# Antibody variants against a Helicobacter Spx/MgsR regulator

The target is an Spx/MgsR family transcriptional regulator from Helicobacter.

Target sequence: MEAITIYGIKTCGSVQKARKYLESKNLPHEFVDWKTTPLDSSFLEWLIGEVGIEVLLNTKGATYKKLGLKERALSPAQKQQIMLEYPLLIKRPVITYKPSSTSVMQVIVGFDESRLAEVFG

Starting antibody Fv, numbered sequentially along each chain: VH: QVQLQQSGPRLVRPSQTLSLTCAISGDSITNRGYSWSWIRQSPSRGLEWLGRTLYSSRWFDDYAVSVKSRITVNPDTSRNQFTLQLNSVTPEDTALYYCARVFRDGGLIILYIDYWGQGTLVTVSS VL: QSALTQPASVSGSPGQSITISCTGTSSNVGRFNFVSWYQQHPDKAPKVLLYEVNERASGVSSRFSGSKSGNTASLTISGLQAEDQADYHCSSFVVFTSFVFGGGTKLTVL

Structure prediction before any mutation:
């Protein structure tokens, strides 16, 4: 298991839980804070291709509510644009990793302890 | 201290392109906490937001529906400035034009205009 | 026609309190806290007074306060002073539409 990266907001509870889980397994990881490191548009396109835009869009957070997005019919392109503009609209954590067996980058969206145990042990 | 200094012609003929420049000092046009807008003011319409440019991983632009077919807002990072181009102007485009910095903390959406340029009165007339 | 409705003018005497209203809809005022207020003296650019309904910008006197009820935001100026004579503009932000403005209110101090 190599090249583990956690993306999100440093103070987010689900992000902190994911980091503590990996630390408890002695699995080193990088952390990328979206408040200080801009999300690359090519990376977002890859994420959308892997999990789907509706899985990735955070509709339950304060940013979604504050922007009034529930009442708007957004196109997929508009959703992508607003997620790049407001990274807190992206569900977190986003965890990327390369299994030793394939070396092909994989992704987990959100904190799900059973899914993390399945992947990381 | 942030300052927005405007420049450009004050008289434009109908059907031509209105071009204005806003030079930024005391901040960077790529500062992700802010976006950069053009706003105009006329007696008949009051204040009217026209468009903006924003850097967040890439450049974004958004334009008011009323001018969307005619407007371009372009950033210039090497000169730390941004421009307004408004094509095919008519006398109804006569207005006092302002550039502006808009505060937008990506984690907290506090959207207000904290700095305005000095204003440029543009007259569209034969 | 402005997206937000303000009275065209208001007046008051020194020392009094006055209130300027800004009425929109649930979609631009009522459900959101993006209302801002700008003061504009003659021949000057606007200057922000309040943002997020009731937060004062840096250096703005506590005589300026804001509130919102339903679809109407209000700017209140207490202890009215001669230098308060100006135009006052309300605005709100709507994503993908950006800023919408009121028509402005001329305040006269008598």
């Amino acid at each position: 298991m190599e090249a583990i990266t956690i993306y999100g907001i440093k103070t987010c509870g689900s992000v902190q839980k994911a980091r503590k889980y990996l630390e408890s397994k002695n699995l080193p990881h990088e952390f990328v804070d979206w408040k200080t490191t801009p999300l690359d548009s090519s990376f977002l396109e890859w994420l959308i291709g892997e999990v789907g835009i509706e899985v990735l869009l955070n509709t339950k957070g304060a940013t979604y509510k504050k922007l009034g997005l529930k009442e708007r019919a957004l196109s997929p392109a508009q959703k992508q644009q607003i997620m790049l503009e407001y990274p807190l609209l992206i569900k977190r954590p986003v965890i990327t990793y390369k299994p030793s067996s394939t070396s092909v980058m994989q992704v987990i969206v959100g904190f799900d302890e059973s899914r993390l145990a399945e992947v990381f042990g | 201290q942030v300052q927005l200094q405007q420049s450009g012609p004050r008289l434009v003929r109908p059907s031509q392109t209105l071009s204005l420049t806003c030079a930024i000092s005391g901040d960077s046009i790529t500062n992700r906490g802010y976006s950069w807008s053009w706003i105009r003011q006329s007696p008949s319409r009051g204040l009217e937001w026209l468009g903006r440019t924003l850097y967040s991983s890439r450049w974004f632009d958004d334009y008011a529906v009323s001018v969307k077919s005619r407007i371009t807002v372009n950033p210039d990072t090497s000169r730390n400035q941004f421009t307004l181009q408004l094509n095919s102007v008519t006398p109804e485009d006569t207005a006092l034009y302002y550039c502006a910095r808009v505060f937008r903390d990506g984690g907290l959406i506090i959207l207000y205009i904290d700095y305005w340029g000095q204003g440029t009165l543009v007259t569209v007339s034969s | 026609q402005s997206a937000l409705t303000q009275p065209a003018s208001v007046s008051g005497s020194p020392g009094q309190s006055i209130t300027i209203s800004c009425t929109g809809t649930s979609s631009n005022v009522g459900r959101f806290n993006f209302v801002s207020w700008y003061q504009q003296h003659p021949d000057k650019a606007p200057k922000v007074l309040l943002y997020e309904v009731n937060e004062r910008a840096s250096g703005v006197s506590s005589r300026f306060s804001g509130s919102k009820s339903g679809n109407t935001a209000s700017l209140t100026i207490s202890g009215l002073q001669a230098e308060d004579q100006a135009d006052y503009h309300c605005s709100s932000f709507v994503v993908f539409t950006s800023f919408v403005f009121g028509g402005g209110t001329k305040l006269t101090v008598l």

All structures and binding outcomes here come from computation, and none has been measured.

## The VL CDR-L3 loop

What happens when the starting design receives VL F96P?

The mutant is predicted to bind worse, so the start remains the incumbent, the best design so far. VL F96 rests against target R72, L74, Q78 and I82, where its ring can cover both hydrophobic side chains and the carbon stems of polar ones. With proline, the calculation finds no reliable binding pose. Losing the aromatic ring is a plausible cause, though proline may also distort the loop.

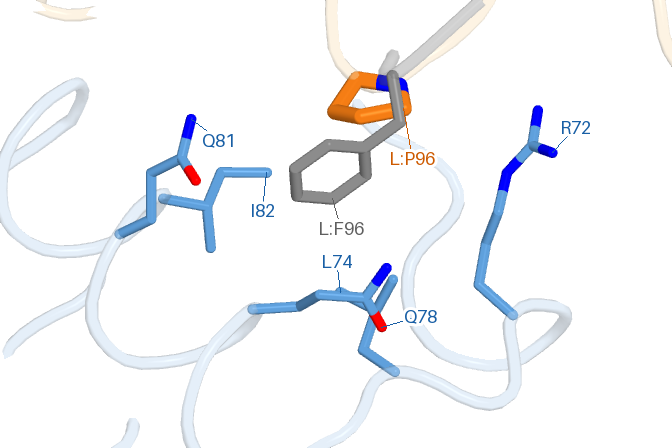
VL F96P beside target R72, L74, Q78 and I82, with the old side chain in gray, the new one in orange and target residues in blue. Each close-up shows one of several predicted models, with close polar atoms joined by dashes; the discussion ignores those that don't recur across predictions.

How does VL F96D fare?

It underperforms the incumbent in silico, and the complex cannot be modelled with confidence. Aspartate is short and charged, so it probably makes a poor partner for target L74 and I82. The positive charge of target R72 nearby does not appear to compensate.

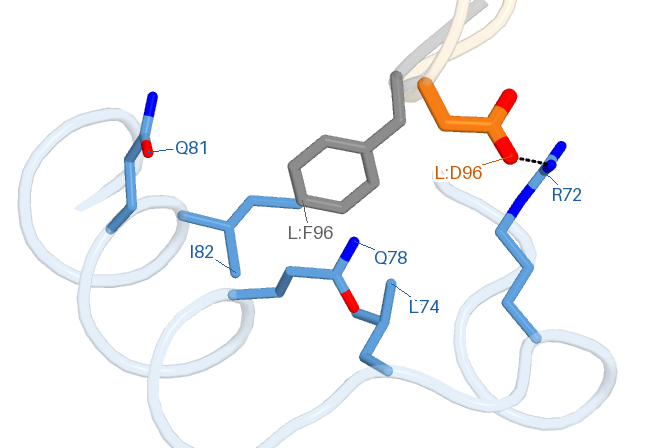
VL F96D with target R72, L74, Q78 and I82.

And what about VL F96Y?

This mutant also ranks worse than the incumbent, again without a dependable pose. Tyrosine keeps the ring and adds only a hydroxyl, so an aromatic side chain alone is not enough. The patch around target L74, Q78 and I82 may lack the room or the hydrogen-bond partner that a buried hydroxyl needs. VL F96 stays.

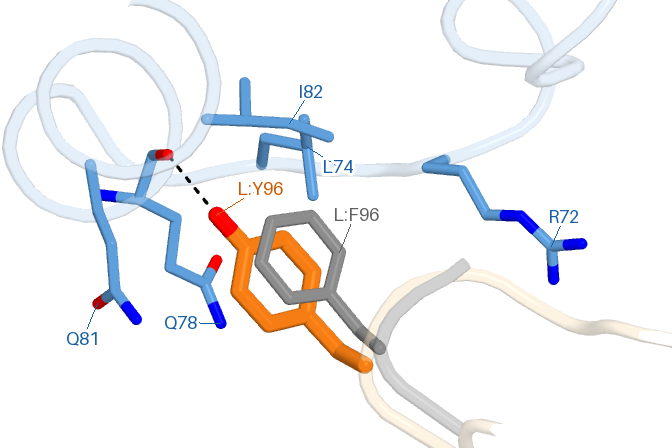
VL F96Y among target R72, L74, Q78 and I82.

What does VL V95E do at the neighboring position?

The calculation disfavors it relative to the incumbent. VL V95 lies against target L67, while its backbone forms a hydrogen bond with target R72. The mutant's placement is too uncertain to show new contacts, but a carboxylate beside a leucine would likely give up water and gain little in return. Valine is kept.

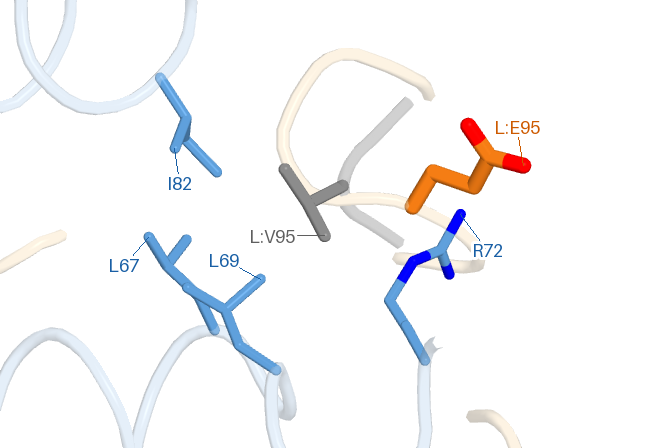
VL V95E laid onto the incumbent's pose, with target L67, L69, R72 and I82.

## The VH CDR-H2 loop

How does VH F60R compare with the incumbent?

It comes out behind in the prediction and is dropped. VH F60 sits against Q81 and L84 on a target helix, whereas the arginine mutant yields no trustworthy pose. A long, charged side chain is presumably ill suited to covering the hydrophobic surface of target L84.

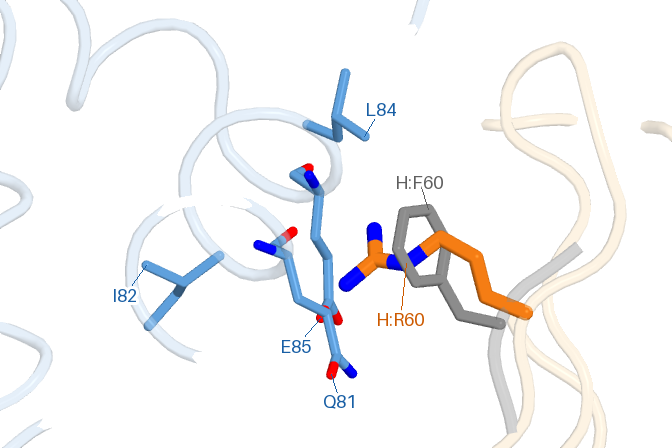
VH F60R laid onto the incumbent's pose, with target Q81, I82, L84 and E85.

What about VH F60L?

This mutant is predicted to bind far better and becomes the incumbent. Leucine keeps the contacts with target Q81 and L84 and also reaches target E85. Its neighbors adjust too. The backbone of VH D61 gains a hydrogen bond to target Q81, and VH S57 moves its hydrogen bond from the backbone of target L39 to that of target S41, which it now also rests against. A smaller, branched hydrophobe may let the whole loop seat more closely than the rigid ring allows.

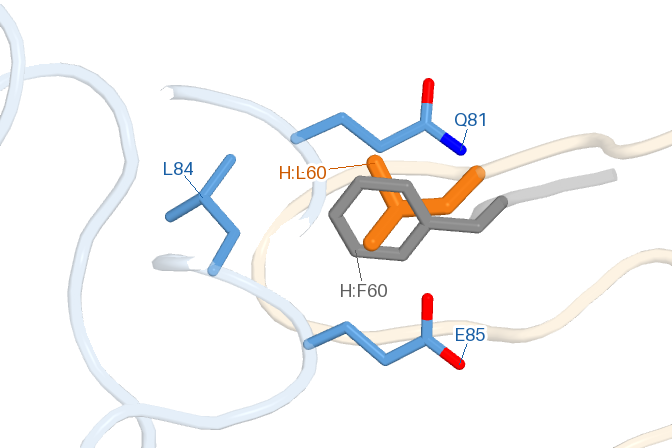
VH F60L beside target Q81, L84 and E85.

## The VH CDR-H3 loop

What is the effect of VH I109N?

It ranks worse than the new incumbent, so isoleucine stays. VH I109 touches target T63, K66, L67 and Y86, and its backbone hydrogen-bonds to target K66. Asparagine retains only the contact with target Y86, suggesting that a polar amide cannot fill this largely nonpolar spot. Elsewhere, VH S57 regains its bond to the backbone of target L39, which apparently does not offset the loss.

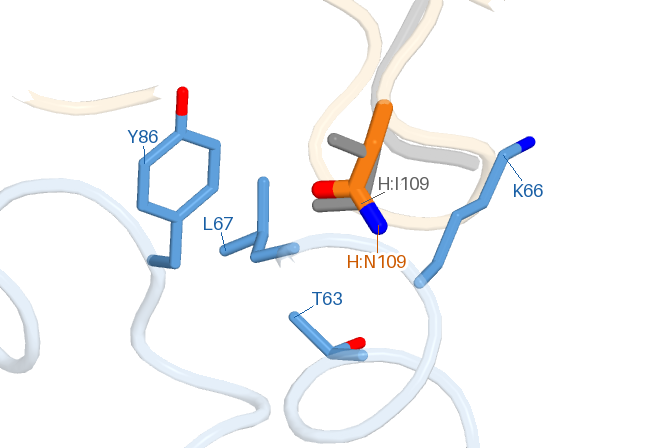
VH I109N with target T63, K66, L67 and Y86.

How does VH G107E fare?

It outperforms the incumbent in silico, and the edit is carried forward. Glycine only grazes target L88. Glutamate lies along both target L88 and target K35 and forms a salt bridge with the lysine. The gain probably reflects a side chain occupying unused space, its carbon stem supplying contact and its tip meeting an opposite charge.

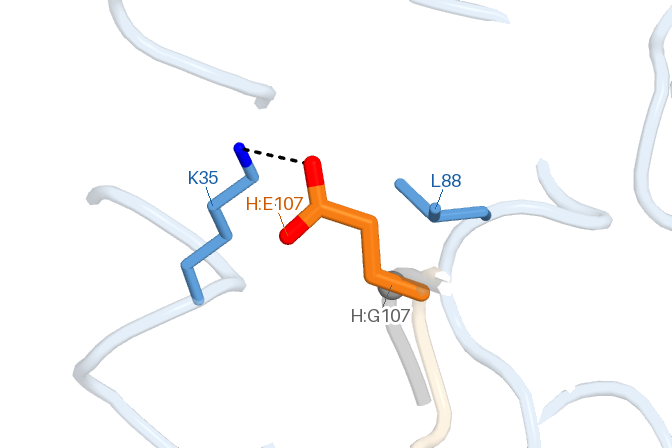
VH G107E beside target K35 and L88.

## VH CDR-H2 and the target helix

What happens with VH L60Q?

The mutant is disfavored by the calculation, and the incumbent keeps its leucine. Where leucine contacts target Q81, L84 and E85, glutamine touches only L84. The hydrogen bonds from VH S56 to the target L84 backbone and from the VH D61 backbone to target Q81 also disappear. Taken with phenylalanine and arginine, this suggests that the position needs both moderate size and nonpolar character.

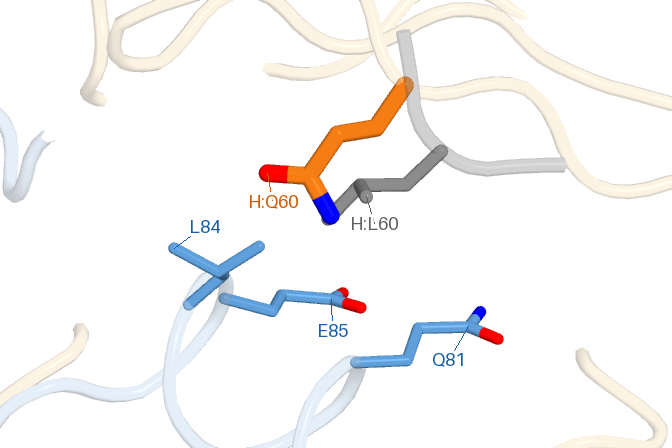
VH L60Q with target Q81, L84 and E85.

Where does VH R52Y rank?

It ranks far worse than the incumbent and is set aside. VH R52 makes a salt bridge with target E85, and with tyrosine in its place no convincing complex emerges. Several binder residues crowd around that glutamate, so it may need a positive partner to tolerate being shielded from water. A neutral ring cannot supply that charge.

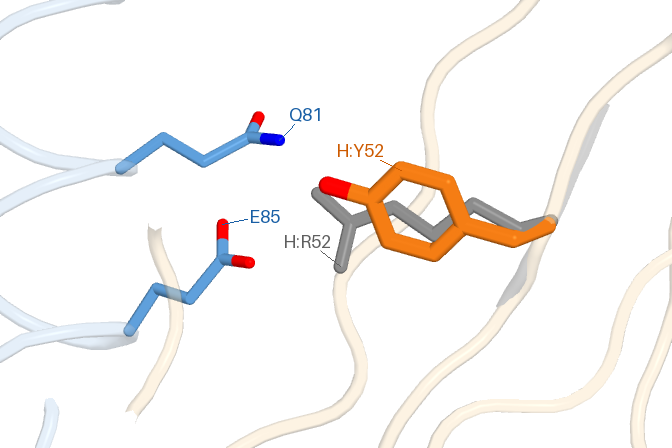
VH R52Y laid onto the incumbent's pose, with target Q81 and E85.

What does VH L54F do?

It is predicted to bind worse, leaving the incumbent in place. Both leucine and phenylalanine rest on target E85, so the direct contact does not explain the result. Nearby, VH L60 loses touch with target E85, and VH D62 gains a hydrogen bond to target Q81 while bringing its negative charge close to target E85. The larger ring may shift the local fit unfavorably, but the cause is uncertain.

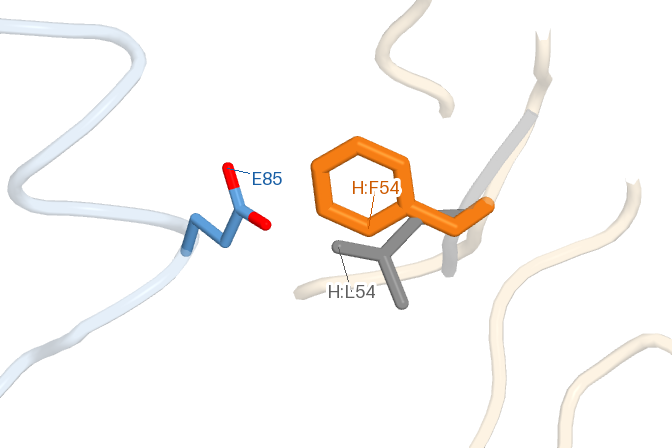
VH L54F beside target E85.

## The VH loops around target E85 and Y86

How does VH L111H, in CDR-H3, compare?

It comes out ahead in the prediction and takes over as the incumbent. Leucine hardly reaches target Y86, whereas histidine both lies against it and hydrogen-bonds to it. A flat ring with polar nitrogens plausibly suits tyrosine, which offers both a ring and a hydroxyl. VH D62 again approaches the like charge of target E85, so that approach alone does not decide an outcome.

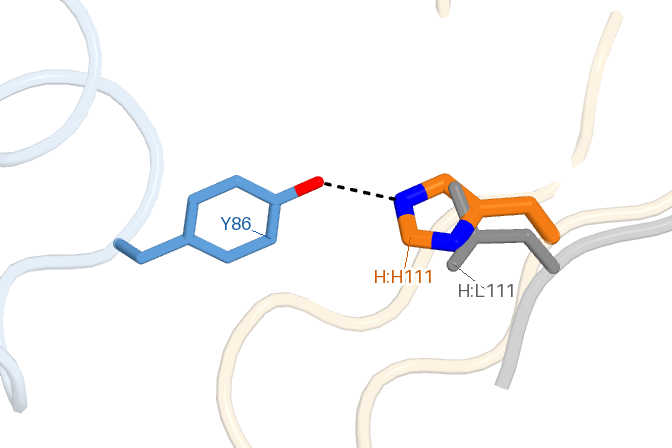
VH L111H beside target Y86.

What follows from VH S56L, in CDR-H2?

The calculation favors this mutant over the incumbent, and the edit is kept. Serine's hydrogen bond to the target L84 backbone gives way to leucine packing against target E85. Elsewhere, VH I109 picks up contact with target T63, while target E85 loses its contact with VH L60 and its salt bridge with VH R104. Added nonpolar contact may outweigh the lost polar bonds, although such mixed changes offer no clear explanation.

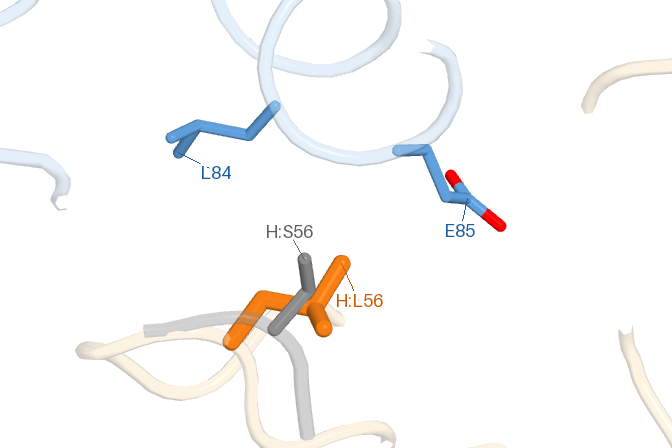
VH S56L with target L84 and E85.

And how does VH I109L, in CDR-H3, fare?

It ranks about level with the incumbent, which is retained. Leucine touches target T63, K66, L67 and Y86 just as isoleucine does. Set beside the asparagine mutant, this suggests that hydrophobic bulk matters more here than where the side chain branches.

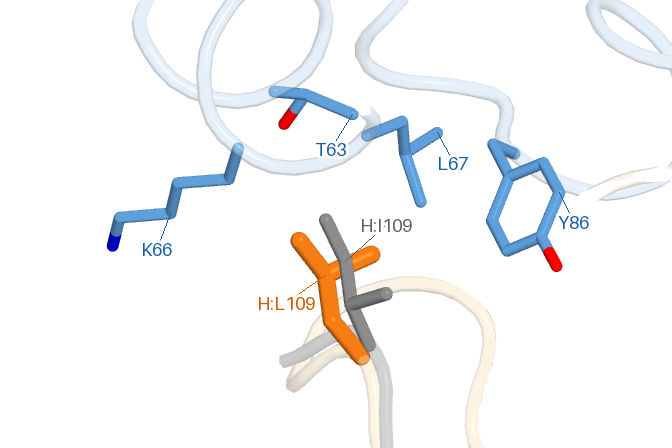
VH I109L among target T63, K66, L67 and Y86.

## The whole interface

Which design ranks best overall?

It carries VH S56L, F60L, G107E and L111H, with VL unchanged. It is predicted to bind far better than the start, and its interface is modelled with confidence.

Its sequence: VH: QVQLQQSGPRLVRPSQTLSLTCAISGDSITNRGYSWSWIRQSPSRGLEWLGRTLYLSRWLDDYAVSVKSRITVNPDTSRNQFTLQLNSVTPEDTALYYCARVFRDGELIIHYIDYWGQGTLVTVSS VL: QSALTQPASVSGSPGQSITISCTGTSSNVGRFNFVSWYQQHPDKAPKVLLYEVNERASGVSSRFSGSKSGNTASLTISGLQAEDQADYHCSSFVVFTSFVFGGGTKLTVL

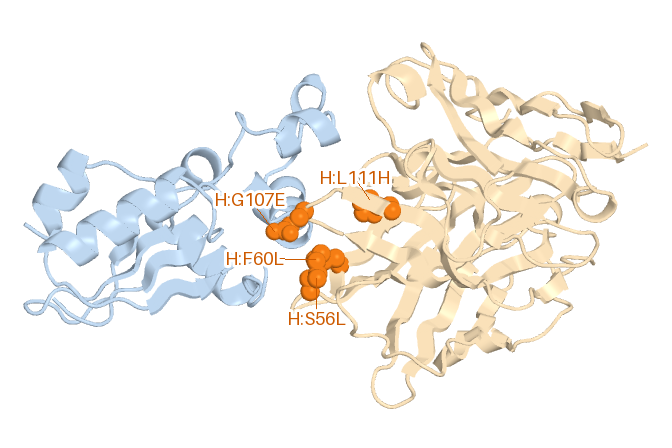
The whole final complex, with the target in pale blue, the binder in pale orange and the side chains that differ from the start as orange spheres.

What does this target want from a binder?

Along the target helix bearing Q81, L84 and E85, the predictions favor a charge pair surrounded by medium-sized hydrophobes. VH R52 supplies the salt bridge to target E85, leucines at VH 54 and 56 lie against that glutamate, and leucine at VH 60 covers target Q81 and L84.

In CDR-H3, they favor isoleucine or leucine at VH 109 against target T63, K66, L67 and Y86, and histidine at VH 111 to bond with target Y86. Glutamate at VH 107 reaches target K35 and L88. Its salt bridge is absent from the final model, so its packing may matter as much as its charge. In CDR-L3, they favor keeping VL V95 beside target R72 and VL F96 against target L74, Q78 and I82.

The predictions argue against trading the charge of VH R52 for tyrosine, placing phenylalanine at VH 54 or 60, or introducing the polar or charged side chains tried at VH 60, VH 109 and VL 95. At VL 96 they disfavor proline, aspartate and even the single added hydroxyl of tyrosine.